An antibody Fv against a Chloroflexota RNA 2',3'-cyclic phosphodiesterase

Target sequence: MEQVRAFIAIELTAELKRALALIQSRLKTESRSPVKWVEPDSTHLTLKFLGSVDSEKIEEITSVMSTAARGIGPFELELNGLGVFPGPRQVHVIWVGLGGDLTRLGQLQQRIETGLIPLGFTPESRAFSPHLTLARVRDNTTPGERQQLGRTVEGAQLMSAGSLHVDSVHLIRSQLTRQGAIYSRLRTVKLD

Starting Fv: VH: EVQLVESGGGLVQPGGSLRLSCSASGFTLDDAYMHWVRQVPGKGLVWISFTRGDNSLIAYADSVRGRFIISRDNAKNTLYLEMNNLRGEDTAVYYCARWGKFSEDWGQGTLVTVSS VL: DIQLTQSPDSLAVSLGERATINCKSSQSLFYDDFYASRLNWYQQRPGQPPRLLIHWASVRASGVPDRFSGSGFGTDFTLTITSLQAEDVAIYYCQQDKKLPVTFGQGTKLEIK

The two are predicted to dock like this:
């Protein structure tokens, strides 16, 4: 049977994607380090990576998503803070955090994790940290450049203009091509 | 200051039961991922179980599934491990731990000895 | 289950010299989130709980001296200790948390020669 690479995520609005692009533009002005900036159109709020799954399992996964969404009405999130991974002395990833109704977001994510266990998907053993990736630091970046980039991100002011109305959760297929990853929706589940 | 303090270890006969506690201070258990890891004296580390939130997500190693019950009481800020039908191979130092995304906290451990 | 095999089982190294410990995973530990490997290194001194040294294969935990470094990707990983100090006498473990059950390597005992 056909294998598909998939993940479960909340998609961003055009408005939030523009907000991410503005943040990236400001950080580009303040840093000359070799950083690969993520295109906002390729950015998702990922709740669960599934890896390669049999296409026959898509309906069962969708049923889990539907059950998880039951009783969770639409909610609001907002951009909240800039951060780095793993830390400002050894930056590998630059991200923006999320605020707003983190309670409903956490409930949704937890229910998805729990419902996927019978289908053979192992839950995470460490805390869920909702975020949106802005950039990846290139492998040839020196330790000094990484530290300077970390200081730049820590000193940056985030305009908190971006918000996200969450009314659905999606099962998304990713396909790796020579030109990069291609994303398509496999399924959509609305919040009550 | 974060502290995790295990208690409740001791000597128990095979087939017996024991309940371990892990008192947390310096943080609340509310959304923490709390783990139990054991170590037979002179041997390596073996992961046993974790719980998240108000006991809504729980996982166990196969060697303890059906015999051990992890739980938490967030109001008392305490993690528990109820151990039933104990066997000689359960003899170990038992650690509780908080595993965050970027950091960890470990207790000092409590010794459980299963011997006739 | 993902098995982790460390080598060597023990080693003795002179003060100020370099120690190298290897860890091999039975499956790739690459994880899409943060695009890094889910491999951690721990130090355990006698009578103490484990201490996180390295997370995500290469990132020193808070308070860990510069002489500790991790490298590797996918299935093959290395912990390197330069300028060995007396307080570095311990057992070192690798650990993966990509998949349940969480598993540890068998440990490597480091001694001063």
């Amino acid at each position: 049977m056909e294998q598909v690479r998939a993940f479960i995520a909340i998609e961003l609005t055009a408005e939030l994607k523009r907000a991410l692009a503005l943040i990236q533009s400001r950080l580009k002005t303040e840093s000359r380090s070799p950083v690969k900036w993520v295109e906002p159109d390729s950015t998702h709020l990922t709740l669960k990576f599934l890896g390669s799954v049999d296409s026959e399992k898509i309906e069962e996964i969708t049923s889990v998503m539907s059950t998880a969404a039951r009783g969770i009405g639409p909610f609001e999130l907002e951009l909240n803070g800039l951060g780095v991974f793993p830390g400002p002395r050894q930056v590998h990833v630059i991200w923006v955090g999320l605020g707003g109704d983190l309670t409903r977001l956490g409930q949704l994510q937890q229910r998805i994790e729990t419902g996927l266990i019978p289908l053979g998907f192992t839950p995470e053993s460490r805390a869920f940290s909702p975020h949106l990736t802005l950039a990846r630091v290139r492998d040839n970046t020196t330790p000094g450049e990484r530290q300077q980039l970390g200081r730049t991100v820590e000193g940056a002011q985030l305009m908190s203009a971006g918000s996200l109305h969450v009314d659905s959760v999606h099962l998304i297929r990713s396909q790796l091509t020579r030109q990069g990853a291609i994303y398509s929706r496999l399924r959509t589940v609305k919040l009550d | 200051e974060v502290q995790l303090v295990e208690s409740g270890g001791g000597l128990v006969q095979p087939g017996g039961s024991l309940r371990l506690s892990c008192s947390a201070s310096g943080f609340t258990l509310d959304d923490a991922y709390m783990h139990w890891v054991r170590q037979v004296p002179g041997k390596g580390l073996v992961w046993i179980s974790f719980t998240r939130g108000d006991n809504s997500l729980i996982a166990y190693a196969d060697s303890v599934r059906g015999r051990f019950i992890i739980s938490r009481d967030n109001a008392k800020n305490t993690l528990y491990l109820e151990m039933n039908n104990l066997r000689g191979e359960d003899t170990a130092v038992y650690y509780c731990a908080r595993w965050g995304k970027f950091s960890e906290d470990w207790g000092q451990g409590t010794l459980v000895t299963v011997s006739s | 289950d993902i098995q982790l095999t460390q080598s060597p089982d023990s080693l003795a190294v002179s003060l100020g010299e370099r120690a190298t410990i290897n860890c091999k995973s039975s499956q790739s530990l690459f994880y899409d989130d943060f695009y890094a490997s889910r491999l951690n290194w721990y130090q355990q001194r006698p009578g103490q709980p484990p201490r996180l040294l390295i997370h995500w294969a290469s990132v020193r935990a808070s308070g860990v001296p510069d002489r500790f470094s991790g490298s590797g990707f996918g299935t093959d990983f290395t912990l390197t200790i330069t300028s060995l100090q007396a307080e570095d006498v311990a057992i070192y473990y690798c650990q993966q948390d990509k998949k349940l059950p969480v598993t540890f390597g068998q440990g490597t005992k480091l001694e001063i020669k």

The site centres on the target loop from T122 to H131. Beside it lie strand residues R5, T46, F49 and F85, a second loop carrying P86, R89 and Q90, and a helix bearing Q110. Numbering is sequential along each chain. All structures and binding outcomes here come from computation, and none has been measured. Each step is compared with the reference, the best design up to that point.

The first step, light-chain F34Y/R60L, is predicted to strengthen binding and becomes the reference. In CDR-L1, Y34 keeps the ring contacts with target F85 and H131 but gives up target V93. In CDR-L2, R60 only grazed target Q90, and L60 finds no steady partner. Removing a positive charge near target R89 might help, but the contacts do not say which mutation matters.

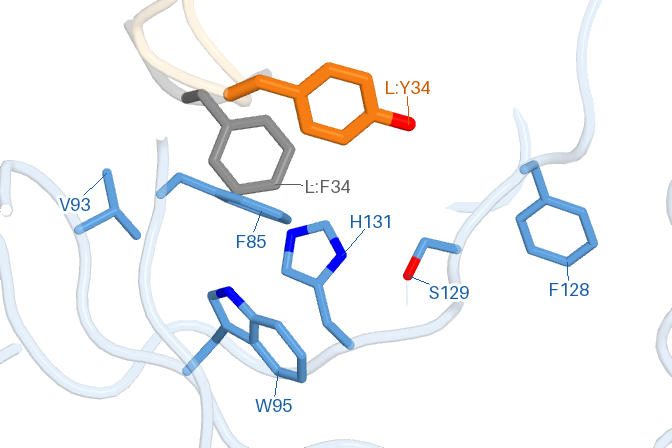
Light-chain F34Y near target F85, V93 and H131, with the old side chain gray, the new one orange and the target blue. These views use one predicted model apiece and draw its polar contacts as dashes; only those that persist from model to model count as bonds in the text.

Light-chain Y31H/V59G is predicted to be advantageous and is carried forward. In CDR-L1, Y31 was by now only brushing target F49 and E124, and the smaller histidine brushes E124 alone. In CDR-L2, glycine loses most of valine's contact with target P86. Meanwhile light-chain D32 gains a salt bridge to target R5 and contact with F49, and heavy-chain F102 meets target F85. Smaller residues may let their neighbours settle, though some heavy-chain contact with the target helix is lost.

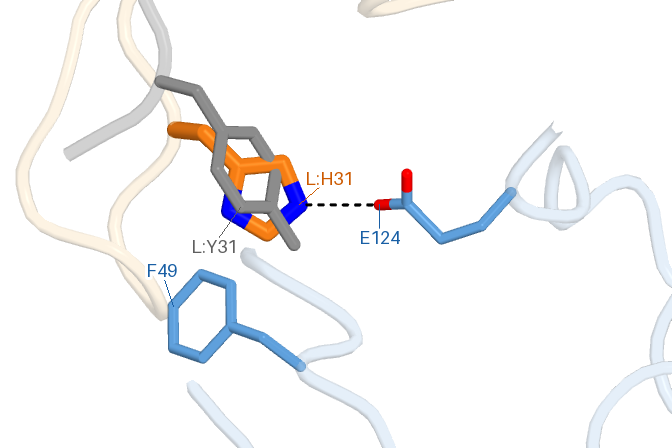
Light-chain Y31H beside target F49 and E124.

Heavy-chain H35Q with light-chain K98L is predicted to weaken binding, so the reference stands. Glutamine in CDR-H1 preserves the hydrogen bond to the backbone of target S125, but not the close fit of the histidine ring against that residue. Light-chain position 98, in CDR-L3, has no steady target contact either way. The lost ring is the likelier cause, although the mutations are not separated.

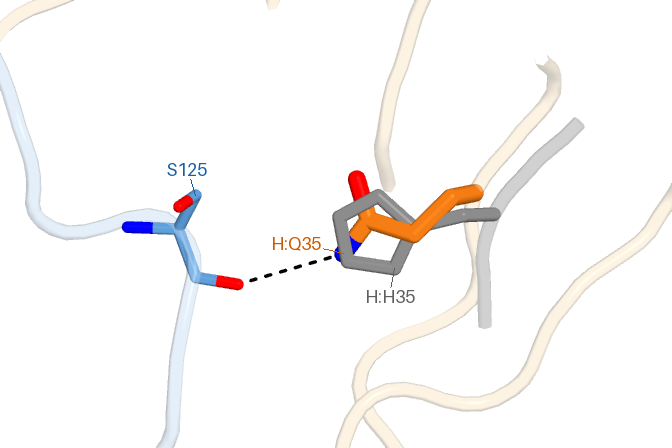
Heavy-chain H35Q at target S125.

For light-chain R38K/L100F, the prediction is weaker binding, and the pair is dropped. Lysine in CDR-L1 still forms the salt bridge with target E124. In CDR-L3, leucine lay against target T122 and P123, whereas phenylalanine shifts to P123 and S125, and heavy-chain F50 loses its own contact with S125. The larger ring may crowd this loop, or lysine may be a poorer partner than arginine.

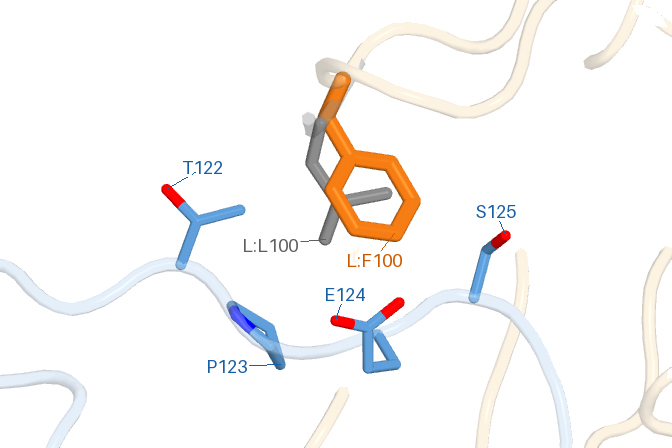
Light-chain L100F along target T122 to S125.

Light-chain G59N alone is predicted to be damaging and is not kept. Asparagine rests against target P86, which glycine hardly reached, and hydrogen-bonds to the backbone of target G87. However, light-chain H55 loses its bond to the P86 backbone, and light-chain D32 leaves target F49. The new contacts seem to come at the expense of existing ones.

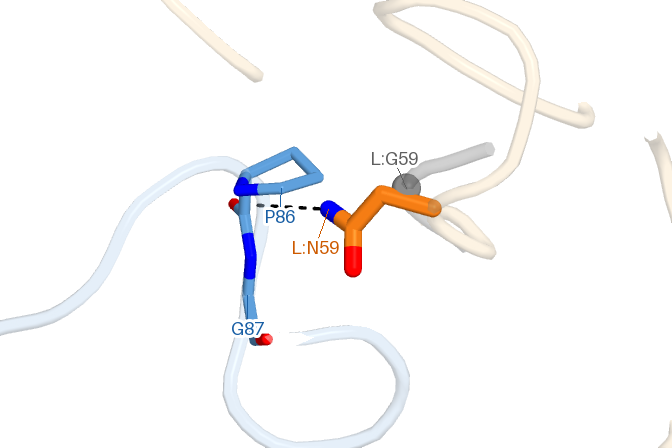
Light-chain G59N next to target P86 and G87.

Light-chain G59N/K99E is also predicted to weaken binding, leaving the reference in place. N59 makes the same contacts with target P86 and G87, while position 99 in CDR-L3 has no steady partner with either charge. Light-chain D32 again leaves target F49, and light-chain H55 no longer rests on P86. The charge reversal does not rescue the asparagine.

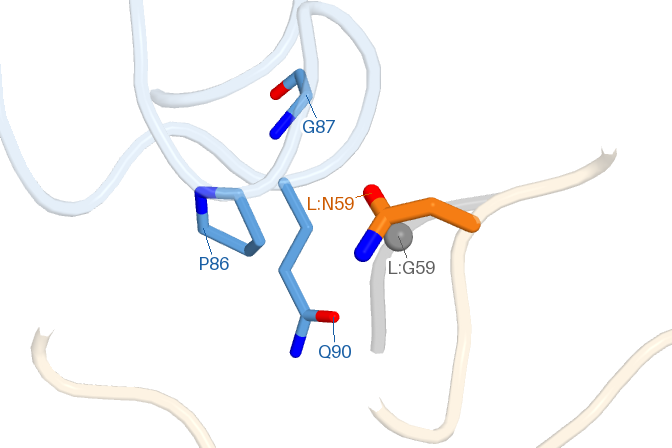
Light-chain G59N with target P86, G87 and Q90.

Light-chain D32W is predicted to be tolerated, without displacing the reference. The CDR-L1 aspartate paired with target R5 and lay against F49, while tryptophan merely grazes R5. That salt bridge appears dispensable, perhaps because an exposed ion pair gains little over its interactions with water.

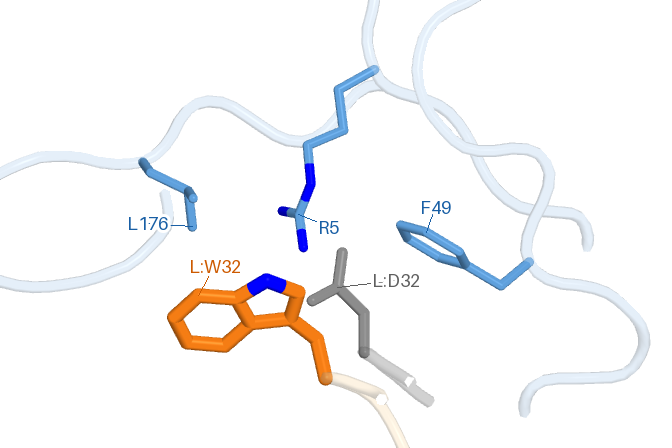
Light-chain D32W near target R5 and F49.

Heavy-chain H35K with light-chain W56L is predicted to be severely damaging and is discarded. The model can no longer place the Fv with confidence, so there are no new contacts to read. Previously, the histidine held target S125, and the CDR-L2 tryptophan covered target F85 and P86. Burying a lysine charge and shrinking a broad hydrophobic surface could each be costly.

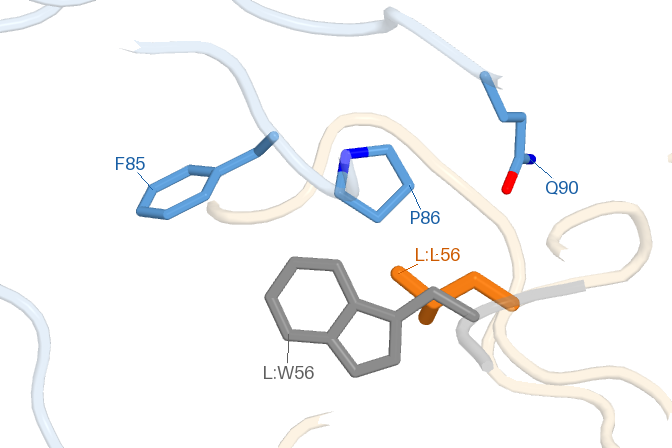
Light-chain W56L by target F85, P86 and Q90.

Heavy-chain S56T with light-chain D97K is predicted to weaken binding greatly and is rejected. Threonine in CDR-H2 keeps serine's hydrogen bond to target Q110. In CDR-L3, however, the salt bridge from D97 to target R126 disappears, and lysine only skims target S125. Heavy-chain H35 and F50 lose their fit against S125, and heavy-chain W99 leaves R126. Like-charge repulsion at the centre of the site is the probable cause, though D97K is not tested alone.

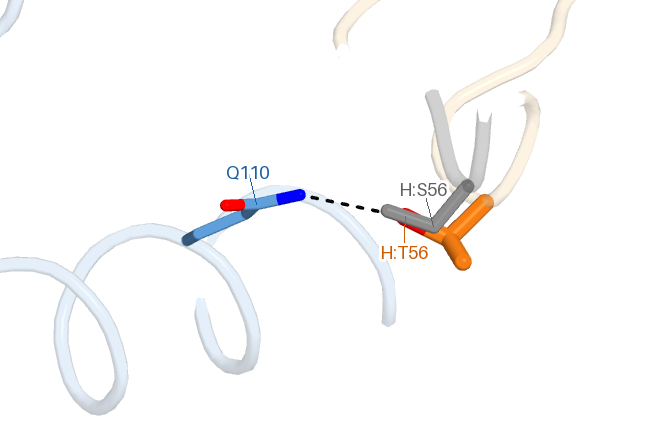
Heavy-chain S56T at target Q110.

With light-chain D33N, binding is predicted to strengthen, and this design becomes the reference. The CDR-L1 aspartate touched target T46 and F49. Asparagine keeps T46, releases F49 and gains a hydrogen bond through its backbone to target H131. Next door, light-chain Y34 now lies against target S129 and bonds to its backbone. A neutral amide of the same size probably costs less to shield from water and lets the loop seat better.

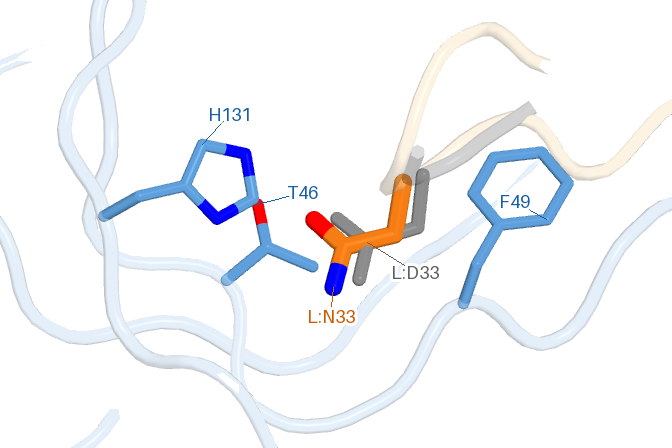
Light-chain D33N among target T46, F49 and H131.

Heavy-chain R52G leaves predicted binding about the same and is not adopted. The CDR-H2 arginine lay along target Q110 and hydrogen-bonded to it, while glycine scarcely reaches it. Light-chain L60 also loses a contact with target R89. Since the whole side chain can go, its hold on the helix seems to contribute little.

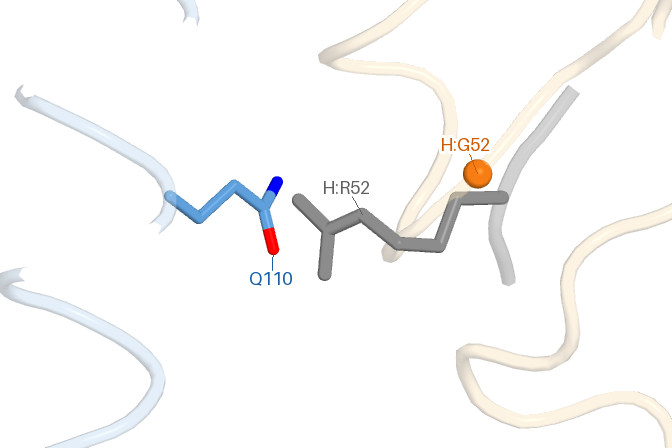
Heavy-chain R52G opposite target Q110.

Heavy-chain F50P/G100N is predicted to be tolerated, and the reference is unchanged. Proline in CDR-H2 gives up phenylalanine's contact with target S125. In CDR-H3, asparagine retains glycine's hydrogen bond to target R126, which uses the binder's backbone and so needs no particular side chain.

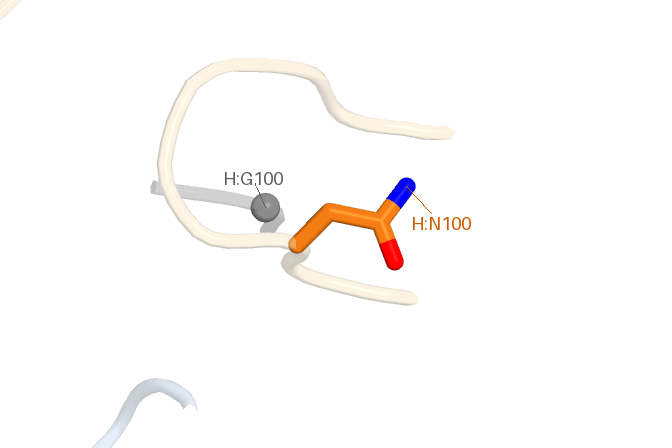
Heavy-chain G100N, with no target residue close enough to be drawn.

Weaker binding is predicted for heavy-chain D30S with light-chain N33E, and neither is kept. Heavy-chain position 30, in CDR-H1, has no steady target contact before or after. E33 adds a hydrogen bond to target T46 but loses the one to H131. Light-chain Y34 also lets go of target S129, and light-chain H31 loses a hydrogen bond to target E124. Together with D33N, this suggests that a neutral residue suits light-chain position 33 better than either acid.

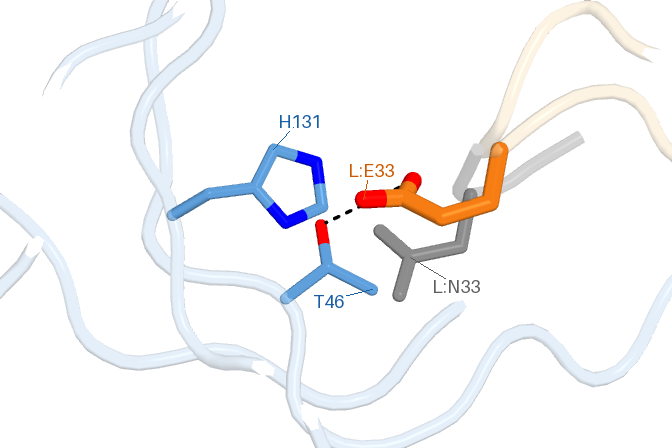
Light-chain N33E beside target T46 and H131.

Light-chain D32Y/S58M is predicted to make little difference and is not carried forward. Tyrosine stays against target F49 but lacks the salt bridge to R5, echoing the tolerance of tryptophan there. In CDR-L2, methionine keeps serine's contact with target Q90 and extends to P86, with no net gain for the pair.

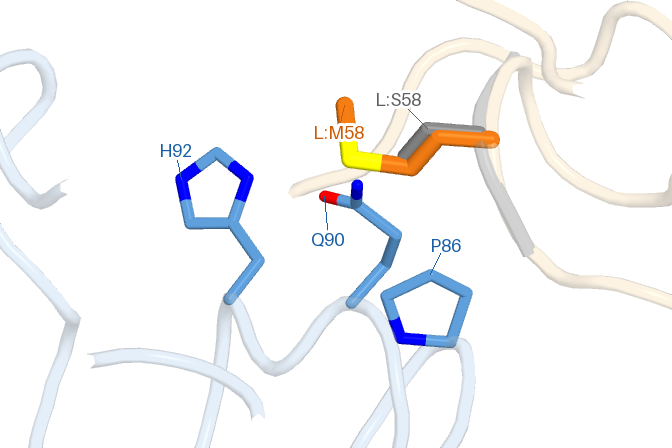
Light-chain S58M near target P86, Q90 and H92.

The best design overall carries light-chain Y31H/D33N/F34Y/V59G/R60L and the original heavy chain. It is predicted to bind far more strongly than the start, with a confidently modelled interface.

Final Fv: VH: EVQLVESGGGLVQPGGSLRLSCSASGFTLDDAYMHWVRQVPGKGLVWISFTRGDNSLIAYADSVRGRFIISRDNAKNTLYLEMNNLRGEDTAVYYCARWGKFSEDWGQGTLVTVSS VL: DIQLTQSPDSLAVSLGERATINCKSSQSLFHDNYYASRLNWYQQRPGQPPRLLIHWASGLASGVPDRFSGSGFGTDFTLTITSLQAEDVAIYYCQQDKKLPVTFGQGTKLEIK

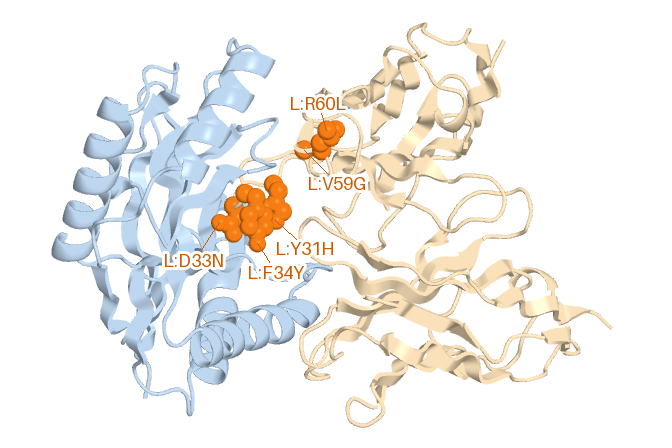
The final complex, with the target pale blue, the binder pale orange and side chains that differ from the start as orange spheres.

The predictions favor a close, charge-matched hold on the target's central loop. Target R126 is met by the acids light-chain D97 and heavy-chain E104, with heavy-chain W99 alongside. Target S125 is held by the ring of heavy-chain H35, E124 by light-chain R38 and H31, and T122 and P123 by the leucine at light-chain 100. Target F85 and P86 take aromatic cover, chiefly from light-chain W56 and Y34. Several of these preferences rest on paired mutations or modelled contacts alone.

The single mutations give the clearest guidance: a neutral amide is favored over aspartate at light-chain 33, and glycine over asparagine at light-chain 59, while light-chain 32 and heavy-chain 52 are permissive. The predictions argue against a positive charge at light-chain 97, against changing heavy-chain H35 and light-chain W56 together, and against adding contacts that dislodge those of neighbouring residues.